Researcher: The surface this binder covers is a patch of short helices and loops on a Rab-GAP TBC domain-containing protein from Rhodosorus marinus. The binder is a helical minibinder of 90 residues.

The target sequence is MGDFYVMKMSQVRVYLNVHSYLLQAEIPDVYYHFKRHKVNPDLYMVNWVMSLFSKTTPLELTCRLWDVLLLDGDVGIFRIALGLIKHIAKVFTRCNQDECLHLLTKYPMYENNDEVIASVRSVSLSKRKFNKVVSKCKSEMRKGETVS

The starting binder is SFYNLSLSEQLKFIRDELKFYFRLVEKITGKKNPELDKIVDEVVEKASKDDEKARKAMEKMFEIMRYINRGDPTQDELEKLVMELRAIVQ

The two are predicted to dock like this:
């Protein structure tokens, strides 16, 4: 968590790319919709991580998400991000850029917290899969560095 | 934050969120229903005068937004739910 604060920009971009890759794998319809409407991860992921979701989600939900973070560590950040998006995925595909950002920055406080947590837990993301994706994204950035 | 607001201010915040969803339903269905906005404005004004009605109205507005989030709203069902909301404050 604190590592996101002090990370170099290249490290931040690795994690944003990890999120994008995982979003495409878990919720492809939303991934392509966000890409088409310029809803880039840097518009929402940094704020989500910096506040540990506390400025986006209601207090009761935030506390339950923090239980996930305690159990899962860094993987938990990415599971939560995907689960929040997955829970209301159908709505995102009906939204323009501003509407998507509205939902991403003011997550629906009226949602059933049990259902949101179930969505987070339904995300198909093991530590092993997460580590493979991180390594892939780091390798791709290193290739870009050697080309220049 | 939302939780530091008075009950009246909470109602107004939730009303504005519900109107956001009304615009989404219009896009989804291709049908406009501007009367719903007027009804919700009336509900918030009346509910602001009675804490019990305010809490019931907020819970009903939450129910409506959850209904819309399920992804297949219709204007007929939305109107029915909004009329149920209005009944709470009458």
């Amino acid at each position: 968590m604190g590592d996101f604060y002090v990370m170099k920009m290249s490290q931040v971009r690795v994690y944003l790319n990890v999120h994008s890759y995982l979003l495409q794998a878990e919720i492809p319809d939303v991934y392509y919709h966000f890409k088409r409407h310029k809803v880039n991860p840097d518009l929402y992921m940094v704020n989500w991580v910096m506040s540990l979701f506390s400025k986006t989600t209601p207090l009761e939900l935030t506390c339950r998400l923090w239980d996930v973070l305690l159990l899962d560590g860094d993987v938990g950040i990415f599971r939560i991000a995907l689960g929040l998006i997955k829970h209301i995925a159908k709505v995102f595909t009906r939204c323009n850029q501003d509407e998507c950002l509205h939902l991403l920055t003011k997550y629906p406080m009226y949602e059933n917290n049990d259902e949101v947590i179930a969505s987070v837990r339904s995300v198909s993301l093991s530590k092993r899969k997460f580590n493979k994706v991180v390594s892939k994204c780091k390798s791709e950035m290193r290739k870009g560095e050697t080309v220049s | 934050s939302f939780y530091n607001l008075s009950l009246s201010e909470q109602l107004k915040f939730i009303r504005d969120e519900l109107k956001f969803y009304f615009r989404l339903v219009e896009k989804i269905t291709g049908k406009k229903n501007p009367e719903l906005d007027k009804i919700v404005d009336e509900v918030v004004e009346k509910a602001s005068k009675d804490d019990e009605k305010a809490r019931k109205a907020m819970e009903k507005m939450f129910e409506i937004m959850r209904y819309i989030n399920r992804g297949d709203p219709t204007q007929d069902e939305l109107e029915k739910l909004v009329m149920e909301l209005r009944a709470i404050v009458q």

How do they meet?

Modeller: The binder's first helix lies along the target's Glu99, His102 and Leu103, while its third helix meets Tyr110 and Glu111. Its N-terminal loop reaches the target's Pro58, Leu59 and Met109. All structures and outcomes here are computed rather than measured, with each mutation's effect inferred from a predicted complex. Every mutant is compared with the template, the best design up to that point.

Researcher: What does tyrosine in place of the binder's Phe13 do?

Modeller: The mutant ranks about the same. Phe13, in the first helix, rests against the target's Met109, whereas tyrosine only grazes Met109 and Lys106. The added hydroxyl finds no steady partner here, and the template stays as it is.

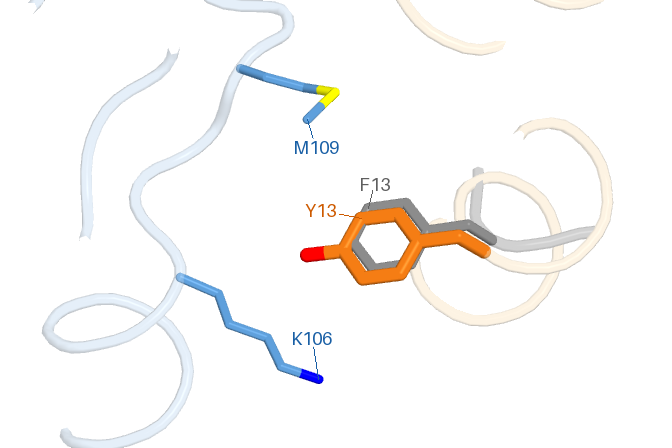
Tyrosine in place of Phe13 near the target's Lys106 and Met109, with the old side chain gray, the new one orange and target residues blue. Dashes in these pictures mark polar contacts in a single prediction; the description keeps to bonds found in a majority of the models.

Researcher: And methionine in place of Gln75, in the binder's fourth helix?

Modeller: Predicted affinity is essentially unchanged. Neither side chain has a lasting contact with the target. Elsewhere the binder's Leu24 picks up a contact with the target's Glu99, to no evident benefit, and the mutation is not kept.

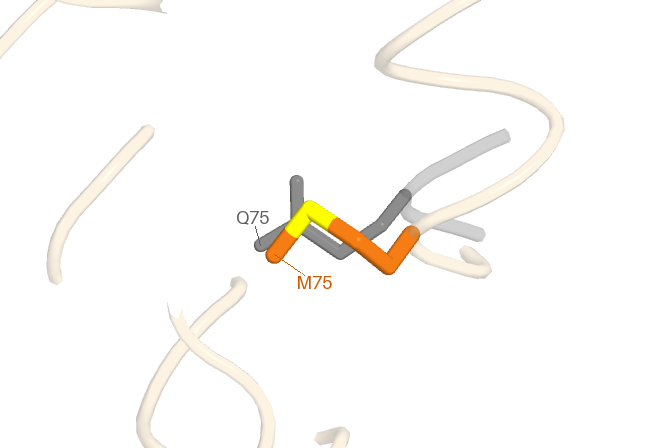
Methionine in place of Gln75, with no target residue close enough to be drawn.

Researcher: What about glutamine in place of Asn69, in the third helix?

Modeller: It too ranks level with the template. Asparagine hydrogen-bonds to the target's Glu111, while the longer glutamine gives up that bond and lies against the target's Val91 and Tyr110. The exchange seems roughly even, so Asn69 stays.

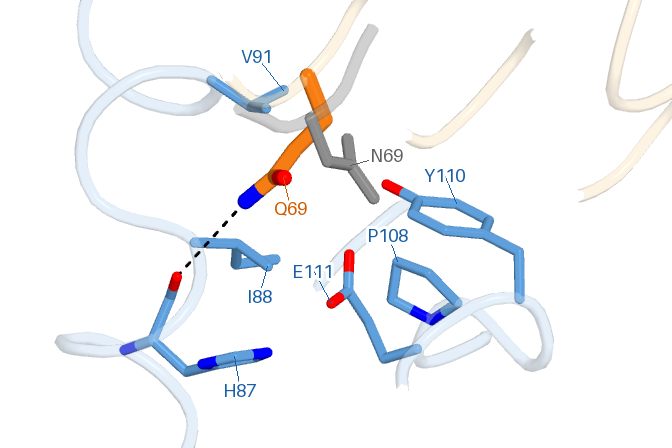
Glutamine in place of Asn69, with target residues including Val91, Tyr110 and Glu111.

Researcher: How does histidine in place of the binder's Phe20 fare?

Modeller: That mutant is predicted to bind far more weakly. Phe20 extends from the first helix onto the target's Glu99, His102 and Leu103. With histidine, the binder has no reliable placement, so there are no new contacts to interpret. A smaller, more polar ring probably covers that surface less well.

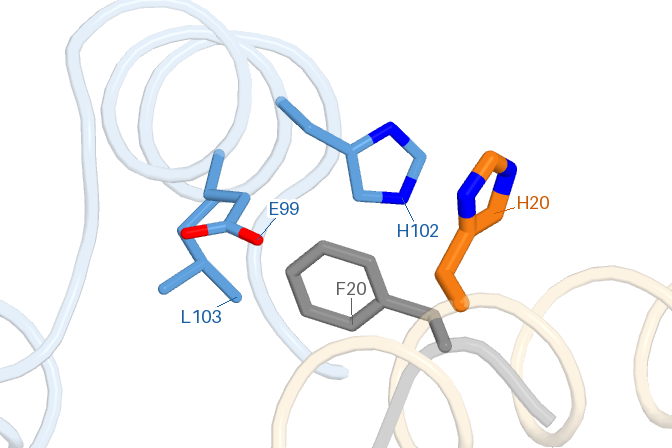
Histidine in place of Phe20, beside the target's Glu99, His102 and Leu103.

Researcher: Suppose the third helix has leucine in place of Met65 and glutamine in place of Arg66.

Modeller: The pair ranks far worse. Both original residues lean on the target's Tyr110, and Arg66 also hydrogen-bonds to its backbone and touches Glu111. The mutant's position on the target is uncertain. Leucine branches where methionine is flexible, and glutamine lacks arginine's reach and charge, but their effects cannot be separated.

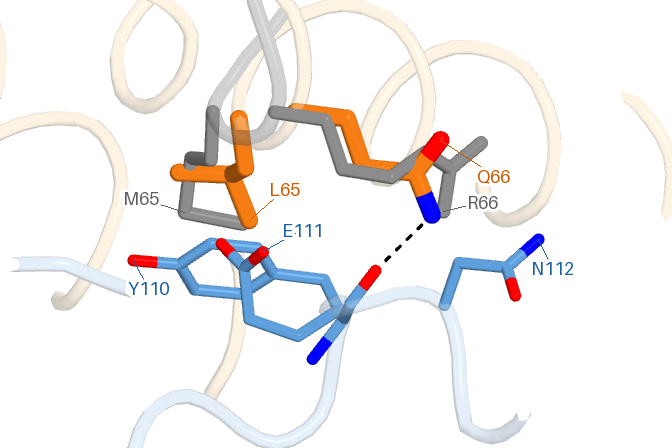
Leucine in place of Met65 and glutamine in place of Arg66, near the target's Tyr110, Glu111 and Asn112.

Researcher: What if the only mutation is phenylalanine in place of Arg66?

Modeller: Predicted affinity decreases, and the complex is again poorly defined. A phenyl ring cannot donate arginine's hydrogen bond to the backbone of the target's Tyr110, and it brings no positive charge to the neighborhood of Glu111. That suggests the position needs more than bulk.

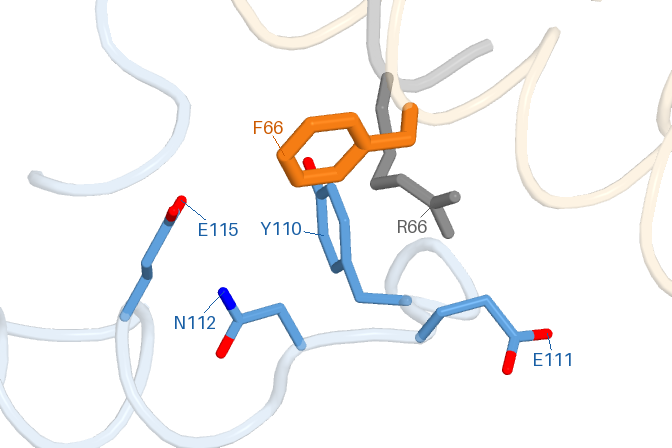
Phenylalanine in place of Arg66, with the target's Tyr110, Glu111, Asn112 and Glu115.

Researcher: Take isoleucine in place of Tyr3 together with histidine in place of Glu17.

Modeller: This is expected to be a much weaker binder. Tyr3, in the binder's N-terminal loop, sits against the target's Pro58 and Leu59, and Glu17, in the first helix, hydrogen-bonds to the target's His102. No dependable arrangement emerges for the mutant. Losing the aromatic ring, the carboxylate or both could be responsible.

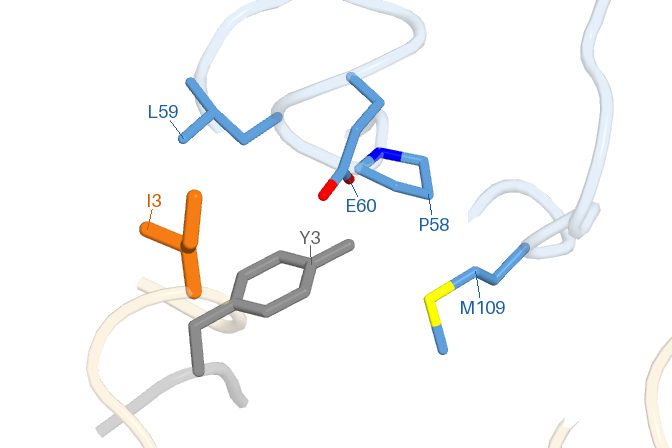
Isoleucine in place of Tyr3, near the target's Pro58, Leu59, Glu60 and Met109.

Researcher: And lysine in place of Glu17, on its own?

Modeller: It is predicted to destabilize the complex severely, leaving the binder's placement in doubt. Glutamate can accept a hydrogen bond from the target's His102, which a charged lysine cannot. Lysine also brings positive charge near the target's Lys106, so repulsion may add to the loss.

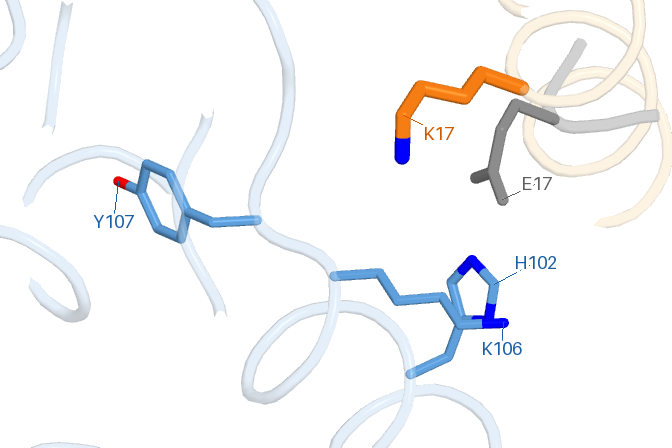
Lysine in place of Glu17, with the target's His102, Lys106 and Tyr107.

Researcher: What comes of serine in place of Phe20 with methionine in place of Phe62?

Modeller: Predicted affinity decreases sharply. The binder loses the ring that covers the target's Glu99, His102 and Leu103, as well as a third-helix ring that meets Tyr110, and it finds no convincing fit. Serine's small size is a plausible cause, given the histidine result at position 20, but methionine may contribute.

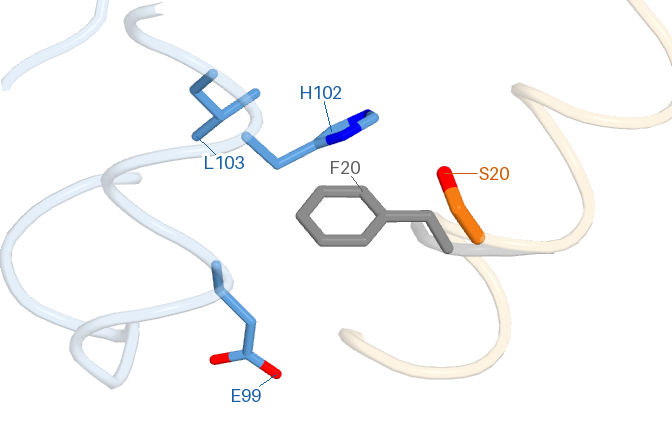
Serine in place of Phe20, facing the target's Glu99, His102 and Leu103.

Researcher: How about tyrosine in place of Phe13 again, now with histidine in place of Tyr21?

Modeller: This mutant ranks better and becomes the template, with both mutations carried forward. His21, in the first helix, lies against the target's Tyr110 and hydrogen-bonds to it, as Tyr21 does. Tyr13 still only brushes the target's Lys106 and Met109, while the binder's Glu17 settles against His102 across the interface. Since Tyr13 alone makes no difference, the gain probably comes from histidine or from the combination. The more compact ring may let the helix sit closer, though the contacts do not establish that.

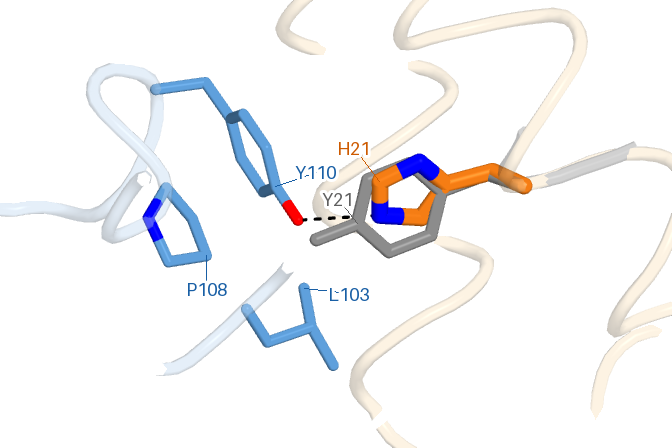
Histidine in place of Tyr21, with the target's Leu103, Pro108 and Tyr110.

Researcher: What happens with leucine in place of the binder's Lys53?

Modeller: The mutant is expected to be a weaker binder than the new template. This third-helix position makes no steady contact with the target as either lysine or leucine, so the contacts do not explain the result.

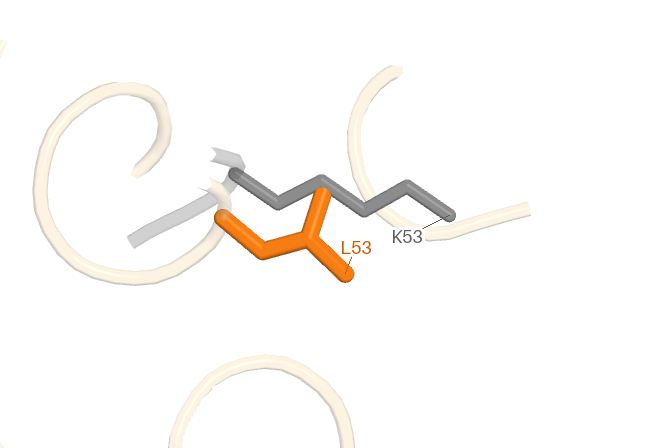
Leucine in place of Lys53, with no target residue near enough to show.

Researcher: And leucine in place of Phe20 alongside lysine in place of Phe62?

Modeller: Together they rank far worse. In this template, Phe62 touches the target's Met109 and Tyr110, and Phe20 still covers Glu99, His102 and Leu103. The mutant cannot be placed with any certainty. Leucine is hydrophobic but lacks a flat face, and lysine puts a charge against largely nonpolar neighbors, so either could be costly.

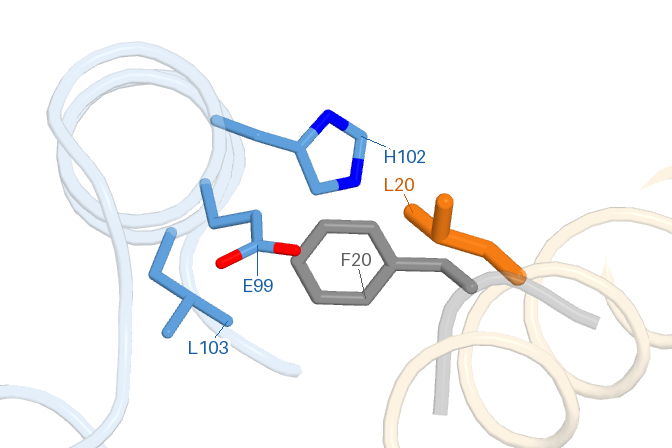
Leucine in place of Phe20, next to the target's Glu99, His102 and Leu103.

Researcher: What does tyrosine in place of Phe62 do?

Modeller: It is predicted to bind far more tightly, and this mutant is now the template. Tyr62 keeps the contact with the target's Tyr110, though not with Met109. The binder's Tyr13 now hydrogen-bonds to the target's Lys106 and rests on Met109, and the binder's Glu17 also meets Lys106. Meanwhile, hydrogen bonds from the binder's Lys27 to the target's Arg94 backbone and from Asn69 to the target's Glu111 disappear. The new hydroxyl shows no bond of its own to the target, so the benefit may come from a small shift in how the whole binder sits.

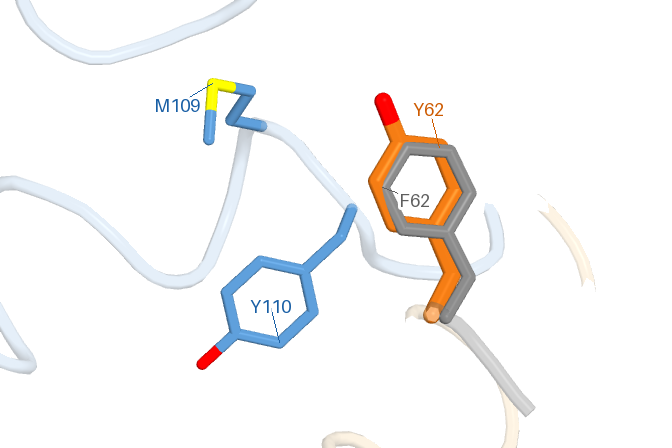
Tyrosine in place of Phe62, beside the target's Met109 and Tyr110.

Researcher: What about glutamate in place of Lys27, in the first helix?

Modeller: Predicted affinity decreases steeply. Lys27 forms a salt bridge with the target's Glu99, and the mutant has no well-defined binding position. Reversing the charge would set one carboxylate against another, likely turning attraction into repulsion.

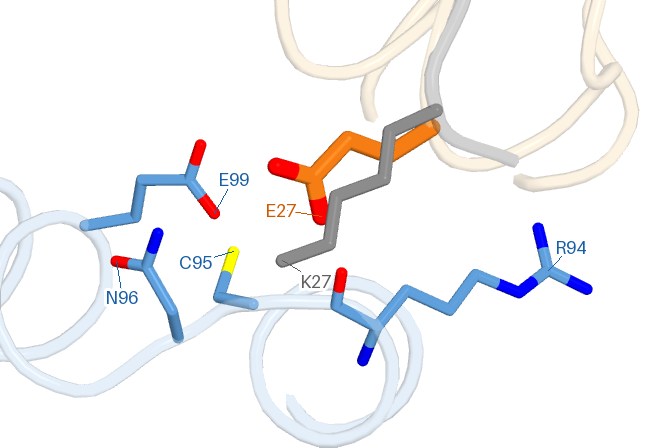
Glutamate in place of Lys27, with the target's Arg94, Cys95, Asn96 and Glu99.

Researcher: Consider phenylalanine in place of Glu17.

Modeller: That ranks far below the template. Glu17 hydrogen-bonds to the target's His102 and lies against both it and Lys106, whereas the phenylalanine mutant gives no trustworthy complex. As with lysine here, the likely problem is the loss of an acidic hydrogen-bond acceptor, which a nonpolar ring cannot replace.

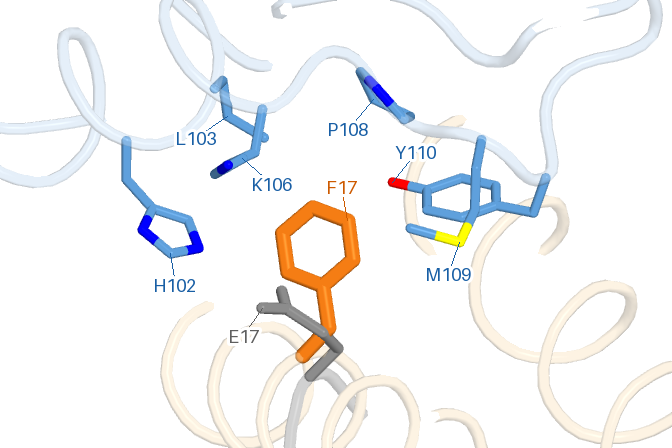
Phenylalanine in place of Glu17, among target residues including His102, Leu103 and Lys106.

Researcher: And aspartate in place of Phe20?

Modeller: The mutation is predicted to destabilize the complex greatly, and the binder's location becomes unclear. Aspartate removes the ring from the target's His102 and Leu103 and puts negative charge beside Glu99. Every replacement tried here lacks phenylalanine's broad nonpolar face, which may be their shared weakness.

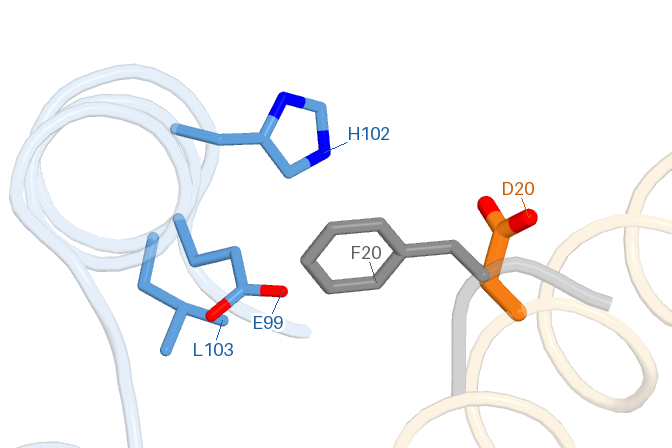
Aspartate in place of Phe20, opposite the target's Glu99, His102 and Leu103.

Researcher: How does methionine in place of Ile14 fare with leucine in place of Met65?

Modeller: The result is expected to be a much weaker binder. Ile14, in the first helix, just reaches the target's Met109, and methionine loses that touch. Leu65 still meets the target's Tyr110. The binder's Lys27 regains its bond to the target's Arg94 backbone, and Asn69 bonds to the target's Glu111 again while moving from Ile88 to Val91. However, the binder's Tyr13 and Glu17 lose the target's Lys106. This largely reverses the shift seen with Tyr62, hinting that the Lys106 contacts matter more, though neither mutation can be singled out.

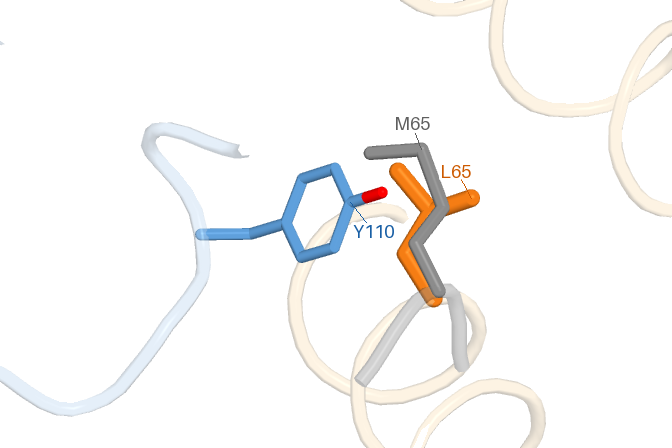
Leucine in place of Met65, against the target's Tyr110.

Researcher: What about tryptophan in place of Met65 with tyrosine in place of Arg70?

Modeller: This pair is predicted to bind much more weakly. In the third helix, Met65 lies against the target's Tyr110 and Arg70 makes only glancing contact with the target's Lys90. The mutant's fit is unresolved. Tryptophan may crowd Tyr110, but the loss of arginine could also matter.

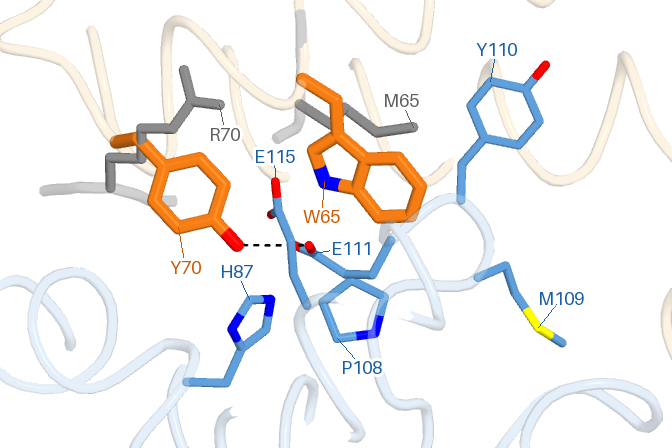
Tryptophan in place of Met65 and tyrosine in place of Arg70, with target residues including His87, Tyr110 and Glu111.

Researcher: Which design comes out best overall?

Modeller: The template with tyrosine in place of Phe13, histidine in place of Tyr21 and tyrosine in place of Phe62. It ranks far better than the starting binder, and its interface is predicted with confidence.

Its sequence is SFYNLSLSEQLKYIRDELKFHFRLVEKITGKKNPELDKIVDEVVEKASKDDEKARKAMEKMYEIMRYINRGDPTQDELEKLVMELRAIVQ

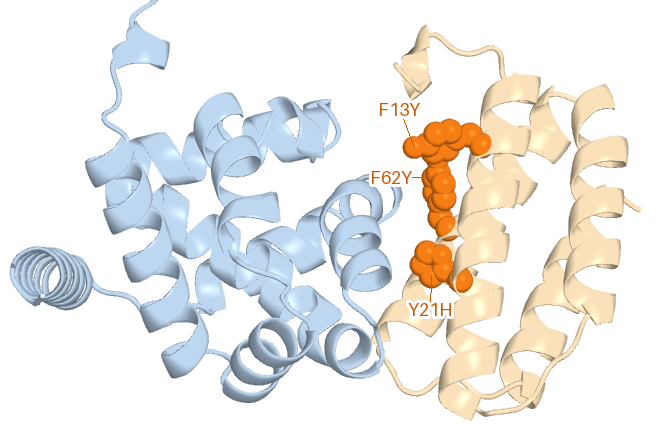
The whole final complex, with the target pale blue, the binder pale orange and the side chains that differ from the start as orange spheres.

Researcher: So what does this target want from a binder?

Modeller: Along the binder's first helix, the predictions favor phenylalanine at position 20 over the target's Glu99, His102 and Leu103, flanked by complementary charges: Glu17 for the target's His102 and Lys106, and Lys27 for its Glu99. They also favor surrounding the target's Tyr110 with a compact hydrogen-bonding ring at binder position 21, tyrosine at 62, flexible methionine at 65 and arginine at 66 to reach its backbone. With Tyr62 present, the binder's Tyr13 can bond to the target's Lys106.

At the edges, the binder's Phe2 and Tyr3 cover the target's Met109 and Pro58, and its Asp72 forms salt bridges with the target's Lys90 and Arg94, although no mutant tests these individually. Binder positions 69 and 75 tolerate the replacements tried.

The predictions argue against smaller or polar residues at binder position 20, charge reversal at 17 or 27, and a nonpolar ring at 17 or 66. Replacing Met65 also looks risky, though that evidence comes only from paired mutations.